Q: The target is nuclear transport factor 2 from Mycobacteriales: MSFEPDVLQGFVQRYLDTVGGSSADEVAALYAEDATLEDPVGGGEVHIGRQAIAGFYKNLEGADVKAELLSFRAGGHEAAFLFAITVAGAMRIEPIEVMTFNGDGQITSMKAYWGPQNITQL

The starting nanobody is: EVQLVESGGGLVQPGRSLTLSCAASGSISSLNIMGWYRQAPGKQRELVAAIYEDKAFYADSVKGRFTISRDNAKNSIYLQMNSLRPEDTALYYCARLQGHFGSSAYWGQGTQVTVSS

The predicted pose of the binder on its target:
Amino acid sequence: MSFEPDVLQGFVQRYLDTVGGSSADEVAALYAEDATLEDPVGGGEVHIGRQAIAGFYKNLEGADVKAELLSFRAGGHEAAFLFAITVAGAMRIEPIEVMTFNGDGQITSMKAYWGPQNITQL
Amino acid sequence: EVQLVESGGGLVQPGRSLTLSCAASGSISSLNIMGWYRQAPGKQRELVAAIYEDKAFYADSVKGRFTISRDNAKNSIYLQMNSLRPEDTALYYCARLQGHFGSSAYWGQGTQVTVSS
């Protein structure tokens, strides 16, 4: 299955908007029931299933989070994108995320790539 | 599962210093972001400082006054608080932050810092 790149960018932008302004349950609803989330990749934790993913985003509720898409690439049913996030007015983090989508446009896999070199003190 | 225990809080006069300590009962990896949060009565919990490997990050309100450090051999993190002000009065929590959003999956019990004359 494949999506046009602008359709995938629309899914990604909806995700970024939802993270910045919505509840943990609303963010988790963007994911497929059996989706996986790894953030950061190599950190040793993979969240499996929509309930675990809601728990992950629940820890973010009340955080002062602003997200801005900086660069986007797409192929098939996958998107890789660089974005900036401001956390607590103190840190700017620039992760790359790779997302895979199913035929209904739900996220089936999210992997976030970043380390200390991708954090700037504000 | 990680358990975090804070210590070092107390009552101090404005302008004085305190050092907070946080001991982890489980291993904390250099890939984990560790942080200090605080919550004053009637306010939301806010990030004070965070450390990822050897890089430290601070809220504007404490920059230049507070220093976070990590001792991986002791499985501990520290917060040196200098030039304390009454507005620094809060319950201080050690936390392991989860993901790039800077939120915590694990919290300690907290240690009270009170700054008053």

A: Every structure and outcome here reflects a prediction model's view of the interface, not a laboratory measurement.

Q: With each chain numbered sequentially, the first step is Y106H in the binder's CDR3. What happens?

A: Tyr106 has no consistent contact with the target. The variant scores about level with the start, which remains the baseline. His106 makes no lasting contact either, probably explaining the indifference, although binder Phe101 loses touch with target Phe56.

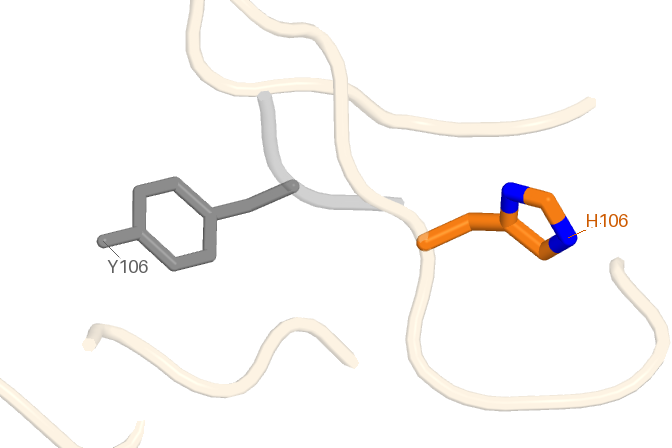
Y106H, with no target residue near enough to draw; close-ups show old side chains gray, new ones orange and target residues blue. Throughout, dashed lines are the polar contacts of just the one model drawn; the text follows the consensus of the predictions, so the two can differ.

Q: What about N32K with H100E?

A: Asn32 in CDR1 has no regular partner. His100 in CDR3 hydrogen-bonds to target Asp39 and Glu97, amid Phe83, Ile85, Ile93, Pro95 and Trp114. The pair is predicted to bind more tightly and becomes the baseline. Lys32 meets target Gly43, while Glu100 keeps the hydrophobic neighbors but puts its negative charge near both acids. That should be unfavorable, so the contacts don't explain the gain.

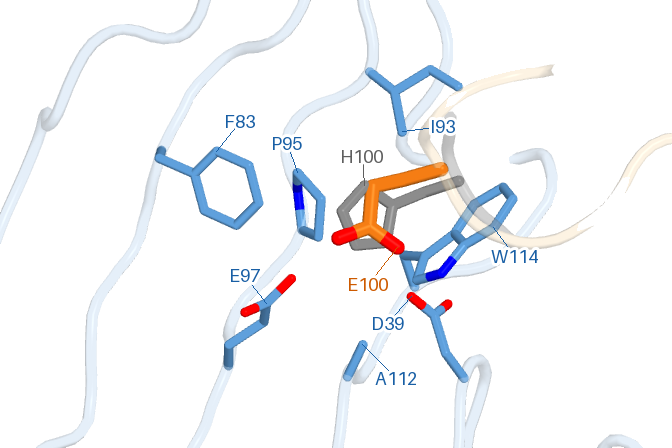
H100E among target Asp39, Phe83, Glu97 and Trp114.

Q: How do A50Y and G99R fare?

A: Ala50 in CDR2 rests on target Met91, and Gly99 in CDR3 grazes target Asp39, Phe56 and Trp114. This variant scores far below the baseline, and the model cannot place it reliably. Both replacements add bulk, so crowding is plausible at either site.

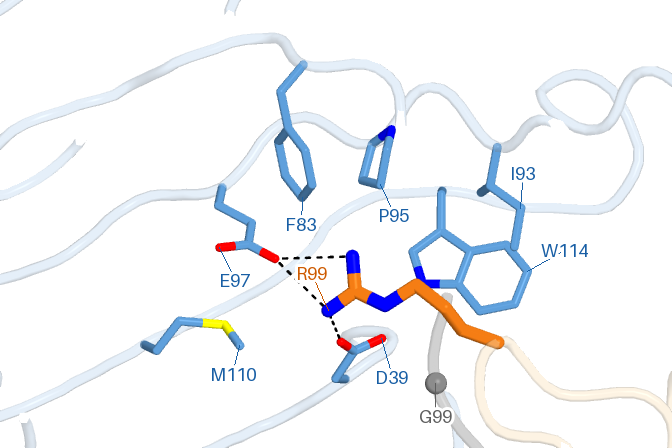
G99R near target Asp39, Glu97 and Trp114.

Q: And F57I together with S103L?

A: The binder's Phe57, in CDR2, lies against target Met91, Ile119 and Gln121; Ser103 in CDR3 touches target Asn59. The result is a better predicted binder, and both replacements carry forward. Ile57 keeps those partners and adds target Ala90, while Leu103 extends to target Tyr57 and Leu60. Nearby, Glu100 gains a backbone hydrogen bond to target Asp39 but leaves Ile93, and Phe101 leaves target Leu60. Better hydrophobic fit at either replaced position may be responsible.

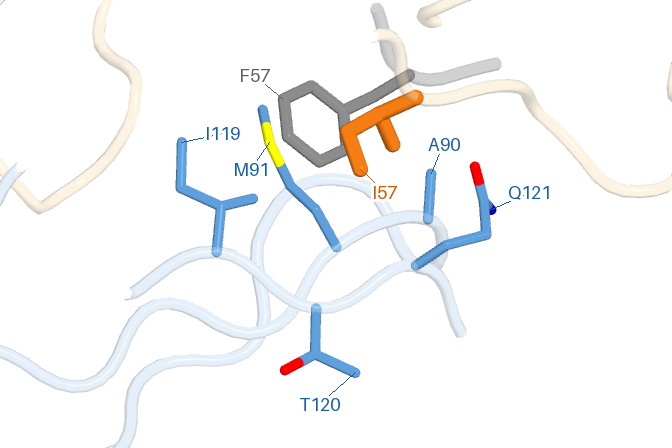
F57I beside target Ala90, Met91, Ile119 and Gln121.

Q: What comes of Y52D with L103I?

A: Tyr52 in CDR2 covers target Trp114, Gly115, Pro116 and Ile119, and Leu103 contacts target Tyr57, Asn59 and Leu60. The variant is predicted to bind more weakly and is set aside. The binder shifts, leaving Asp52 with only target Pro116 and moving Ile103 to target Val87. Losing an aromatic ring over a nonpolar patch probably hurts, though the shift blurs the cause.

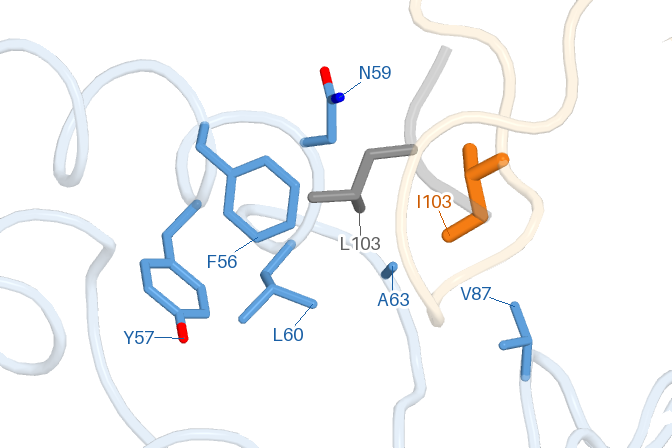
L103I with target Tyr57, Asn59, Leu60 and Val87.

Q: Suppose the step is G99M plus F101Y?

A: Gly99 lies lightly against target Asp39, Phe56 and Trp114. Phe101 in CDR3 nestles among target Val19, Tyr57, Val65 and Ile85. By the model, this design is far less likely to bind than the baseline, and no dependable arrangement emerges. Methionine may lack room, or tyrosine's hydroxyl may suit the greasy pocket poorly.

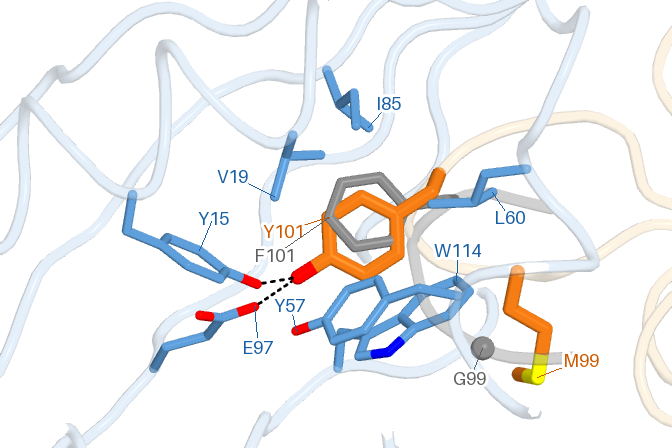
F101Y and G99M near target Val19, Tyr57, Ile85 and Trp114.

Q: How about Y52N and F101M?

A: Tyr52 lies over the target's Trp114 and Pro116 patch, and Phe101 occupies the pocket by target Val19. The pair is a much poorer predicted binder than the baseline, with its placement uncertain. Each replacement removes an aromatic ring from a nonpolar surface, and either could account for the drop.

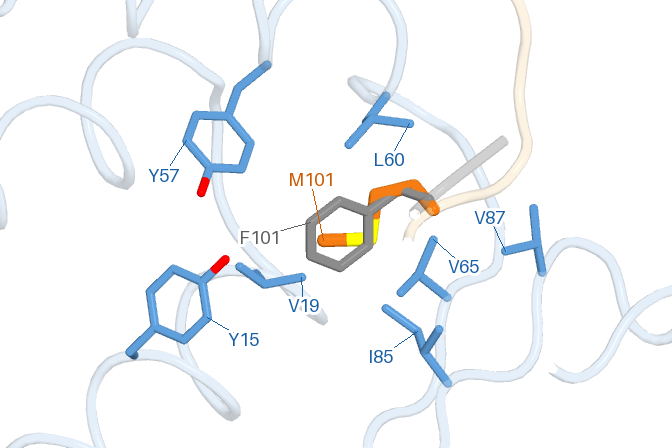
F101M among target Val19, Tyr57, Val65 and Ile85.

Q: What does I33W do alone?

A: Ile33 in CDR1 touches target Trp114. With tryptophan there, the design is predicted to bind far more tightly and becomes the baseline. Trp33 retains that contact and also reaches target Met91, while binder Tyr52 gives up target Gly115. The broad indole probably covers hydrophobic surface that isoleucine cannot span, and here the credit belongs to a single replacement.

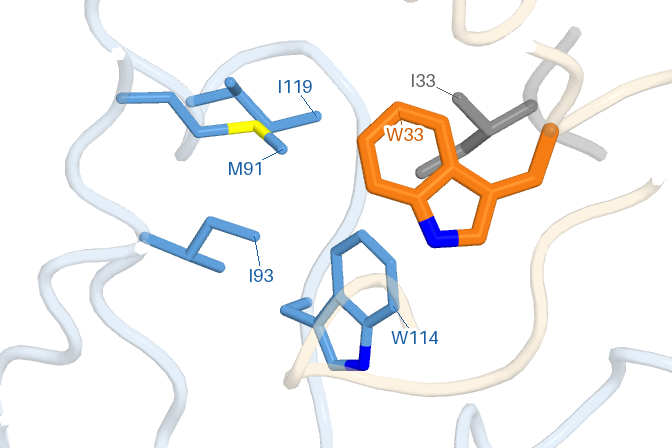
I33W beside target Met91, Ile93, Trp114 and Ile119.

Q: Where does E53M with G99E land?

A: Glu53 in CDR2 leans on target Pro116, and Gly99 skims target Asp39, Phe56 and Trp114. This step scores far below the baseline and yields no trustworthy complex. Glutamate at 99 could both crowd the site and repel Asp39; the effect of Met53 cannot be separated out.

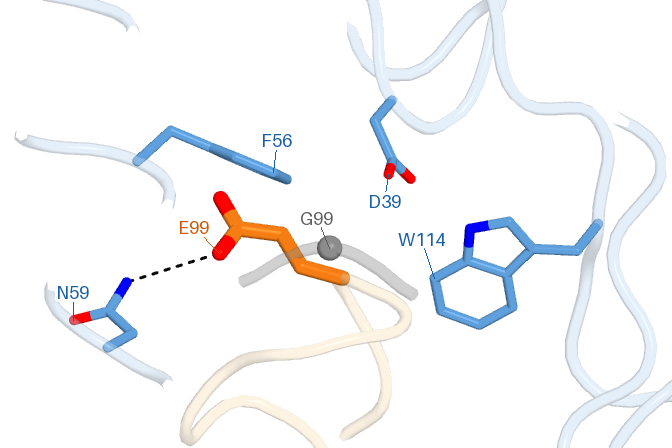
G99E near target Asp39, Phe56, Asn59 and Trp114.

Q: And G99F combined with F101I?

A: Gly99 has the same faint contacts, while Phe101 now touches target Val19, Tyr57, Val65, Phe83 and Ile85. Binding is predicted to be much weaker than the baseline's, and the model settles on no clear pose. A ring at 99 may not fit, and isoleucine may underfill the pocket.

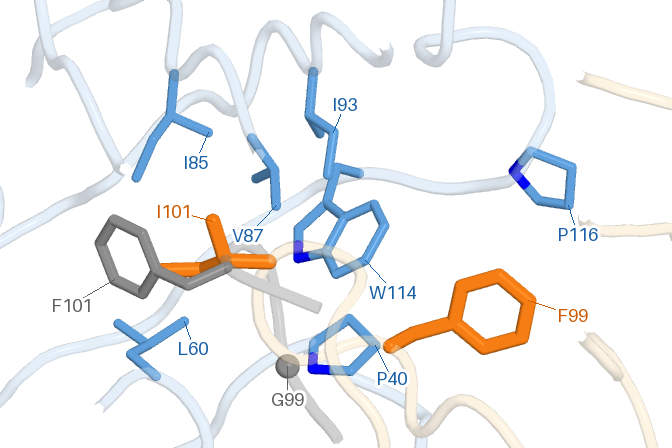
F101I and G99F with target Leu60, Ile85, Ile93 and Trp114.

Q: What happens with W33I and L103I?

A: Trp33 spans target Met91 and Trp114, and Leu103 rests on target Tyr57 and Leu60. The design scores far below the baseline. Ile33 loses Met91, and Ile103 trades Tyr57 for Asn59 on the target. Since I33W alone gives a large gain, undoing it probably explains much of this loss, though Ile103 may contribute.

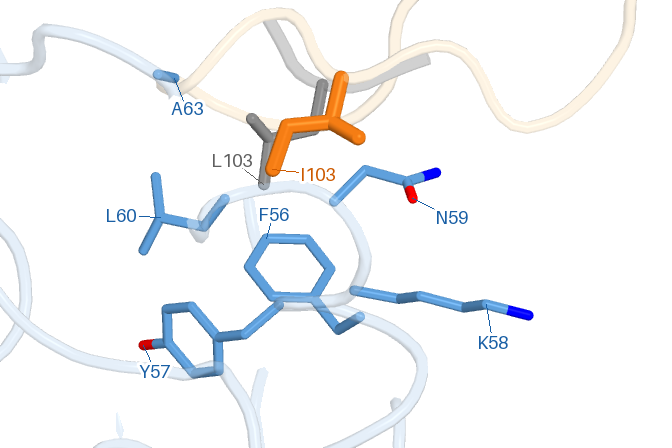
L103I beside target Tyr57, Asn59 and Leu60.

Q: How does the model view Q98S with E100R?

A: Gln98 in CDR3 contacts target Phe56. Glu100 sits near target Asp39 and Glu97, against Phe83, Ile85, Pro95 and Trp114. The model finds this variant far less likely to bind than the baseline and cannot position it with confidence. Arginine looks attractive beside acids, but it may be too long for the site, or shortening Gln98 may be costly.

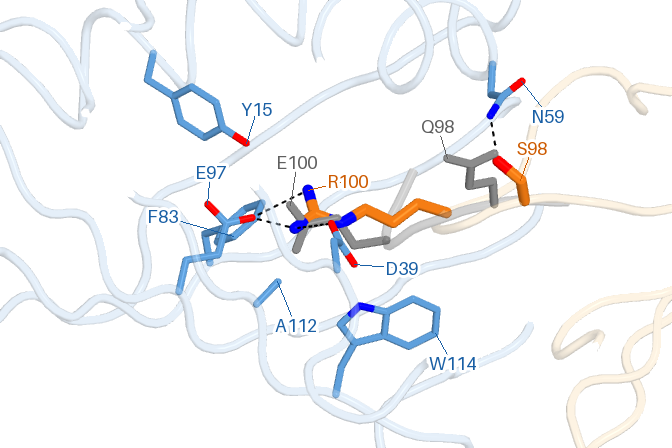
E100R and Q98S near target Asp39, Asn59, Glu97 and Trp114.

Q: What about Y52W alongside I57T?

A: Tyr52 contacts target Trp114, Pro116 and Ile119, while Ile57 contacts target Ala90, Met91, Ile119 and Gln121. This is a much poorer predicted binder, so the baseline stands. Trp52 adds target Pro40, Gly43 and Gly115 but leaves Ile119, and Thr57 merely brushes Pro116. The larger ring apparently cannot make up for the packing lost at 57, and may itself fit badly.

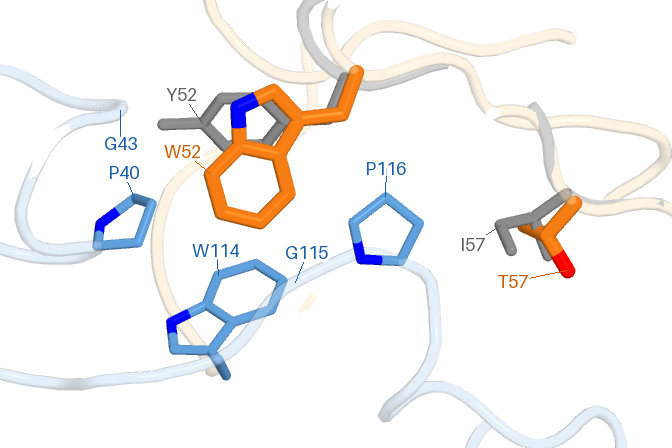
Y52W and I57T with target Pro40, Gly43, Trp114 and Pro116.

Q: What is the effect of S104D?

A: Ser104 in CDR3 hydrogen-bonds through its backbone to target Asn59. Predicted binding is essentially unchanged, and the baseline keeps serine. Asp104 makes the same bond, which presumably depends little on the side chain.

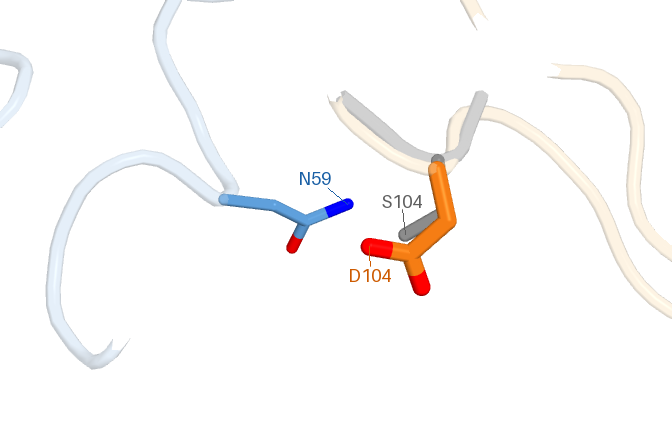
S104D beside target Asn59.

Q: And G99M by itself?

A: Gly99 only just reaches target Asp39, Phe56 and Trp114. Methionine scores far below the baseline, with no reliable pose. This replacement is therefore enough to cause a large drop without F101Y. Sparse contacts need not mean spare room: the loop may need glycine's small size or its unusual backbone freedom.

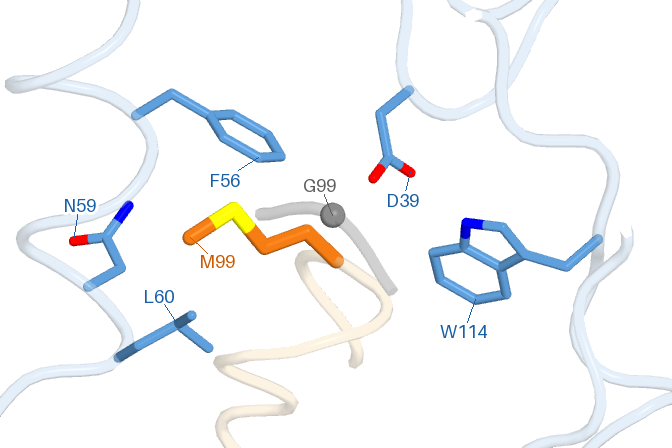
G99M near target Asp39, Phe56 and Trp114.

Q: How do Y52T and I57D compare with the baseline?

A: Tyr52 and Ile57 together cover a largely nonpolar stretch including target Met91, Trp114, Pro116 and Ile119. The variant is predicted to bind far more weakly, and its position is unresolved. Threonine offers less surface than tyrosine, and aspartate is costly to bury, so both may contribute.

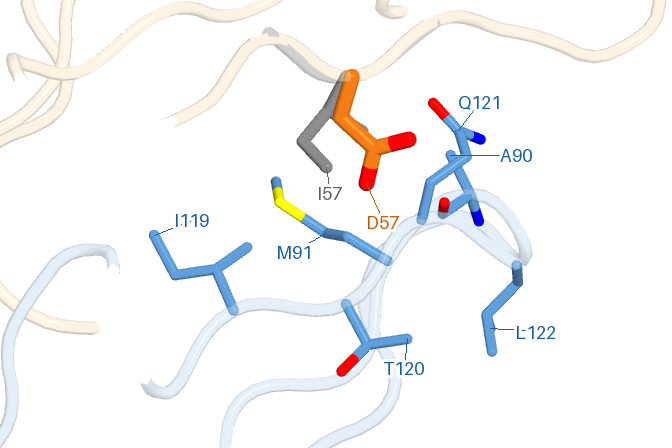
I57D, overlaid on the baseline's pose, near target Ala90, Met91, Ile119 and Gln121.

Q: What follows from I57Y with S104N?

A: Ile57 sits against target Ala90, Met91, Ile119 and Gln121, and Ser104 has its backbone bond to target Asn59. The pair scores far below the baseline. Asn104 preserves the bond, but the binder's Tyr57 keeps only Met91 and Gln121. Binder Leu47, Tyr52 and Phe101 also lose target Ala88, Ile119 and Phe83, respectively. Given the tolerance for S104D, the bulky ring at 57 is the likelier cause.

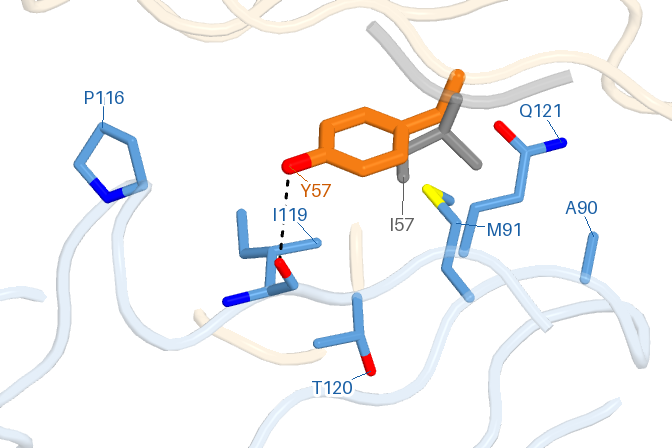
I57Y beside target Ala90, Met91, Ile119 and Gln121.

Q: And I57L with G99A?

A: Ile57 occupies the same patch around target Met91, and Gly99 lies next to target Asp39, Phe56 and Trp114. By the model, binding is far less likely than for the baseline, and no credible pose appears. In light of G99M, even a methyl group at 99 may be too much, though leucine's different branching could also matter.

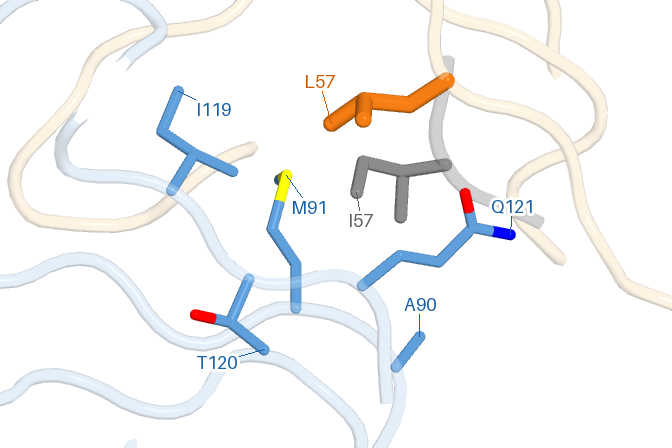
I57L near target Ala90, Met91, Ile119 and Gln121.

Q: Which design ranks highest overall?

A: The one carrying N32K, I33W, F57I, H100E and S103L. It is predicted to bind far more tightly than the start, with a confidently modelled interface: EVQLVESGGGLVQPGRSLTLSCAASGSISSLKWMGWYRQAPGKQRELVAAIYEDKAIYADSVKGRFTISRDNAKNSIYLQMNSLRPEDTALYYCARLQGEFGLSAYWGQGTQVTVSS

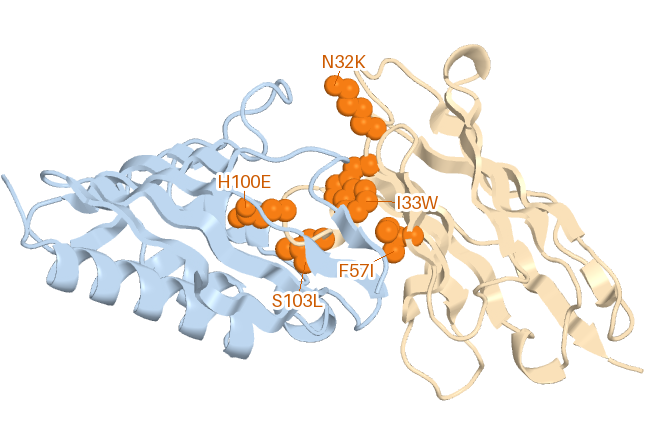
The final complex, with the target pale blue, the binder pale orange and side chains that differ from the start as orange spheres.

Q: What does this target want from a binder?

A: The predictions favor well-fitted hydrophobic side chains. The clearest case is binder Trp33, spanning target Met91 and Trp114. Paired replacements suggest keeping aromatic Tyr52 over target Trp114 and Pro116, and branched Ile57 against target Ala90, Met91 and Ile119. In CDR3, they point to Phe101 in the pocket by target Val19 and Ile85, and Leu103 on target Tyr57 and Leu60. Glu100 is accepted despite the neighboring acids, but its contribution is never separated from that of Lys32.

Above all, the predictions favor glycine at binder position 99, since every variant replacing it scores far lower. They also disfavor designs with small polar residues at 52 or 57, tyrosine at 57 or arginine at 100, although each of those comes with a second replacement. Positions 104 and 106 tolerate the single replacements tried, with no predicted gain.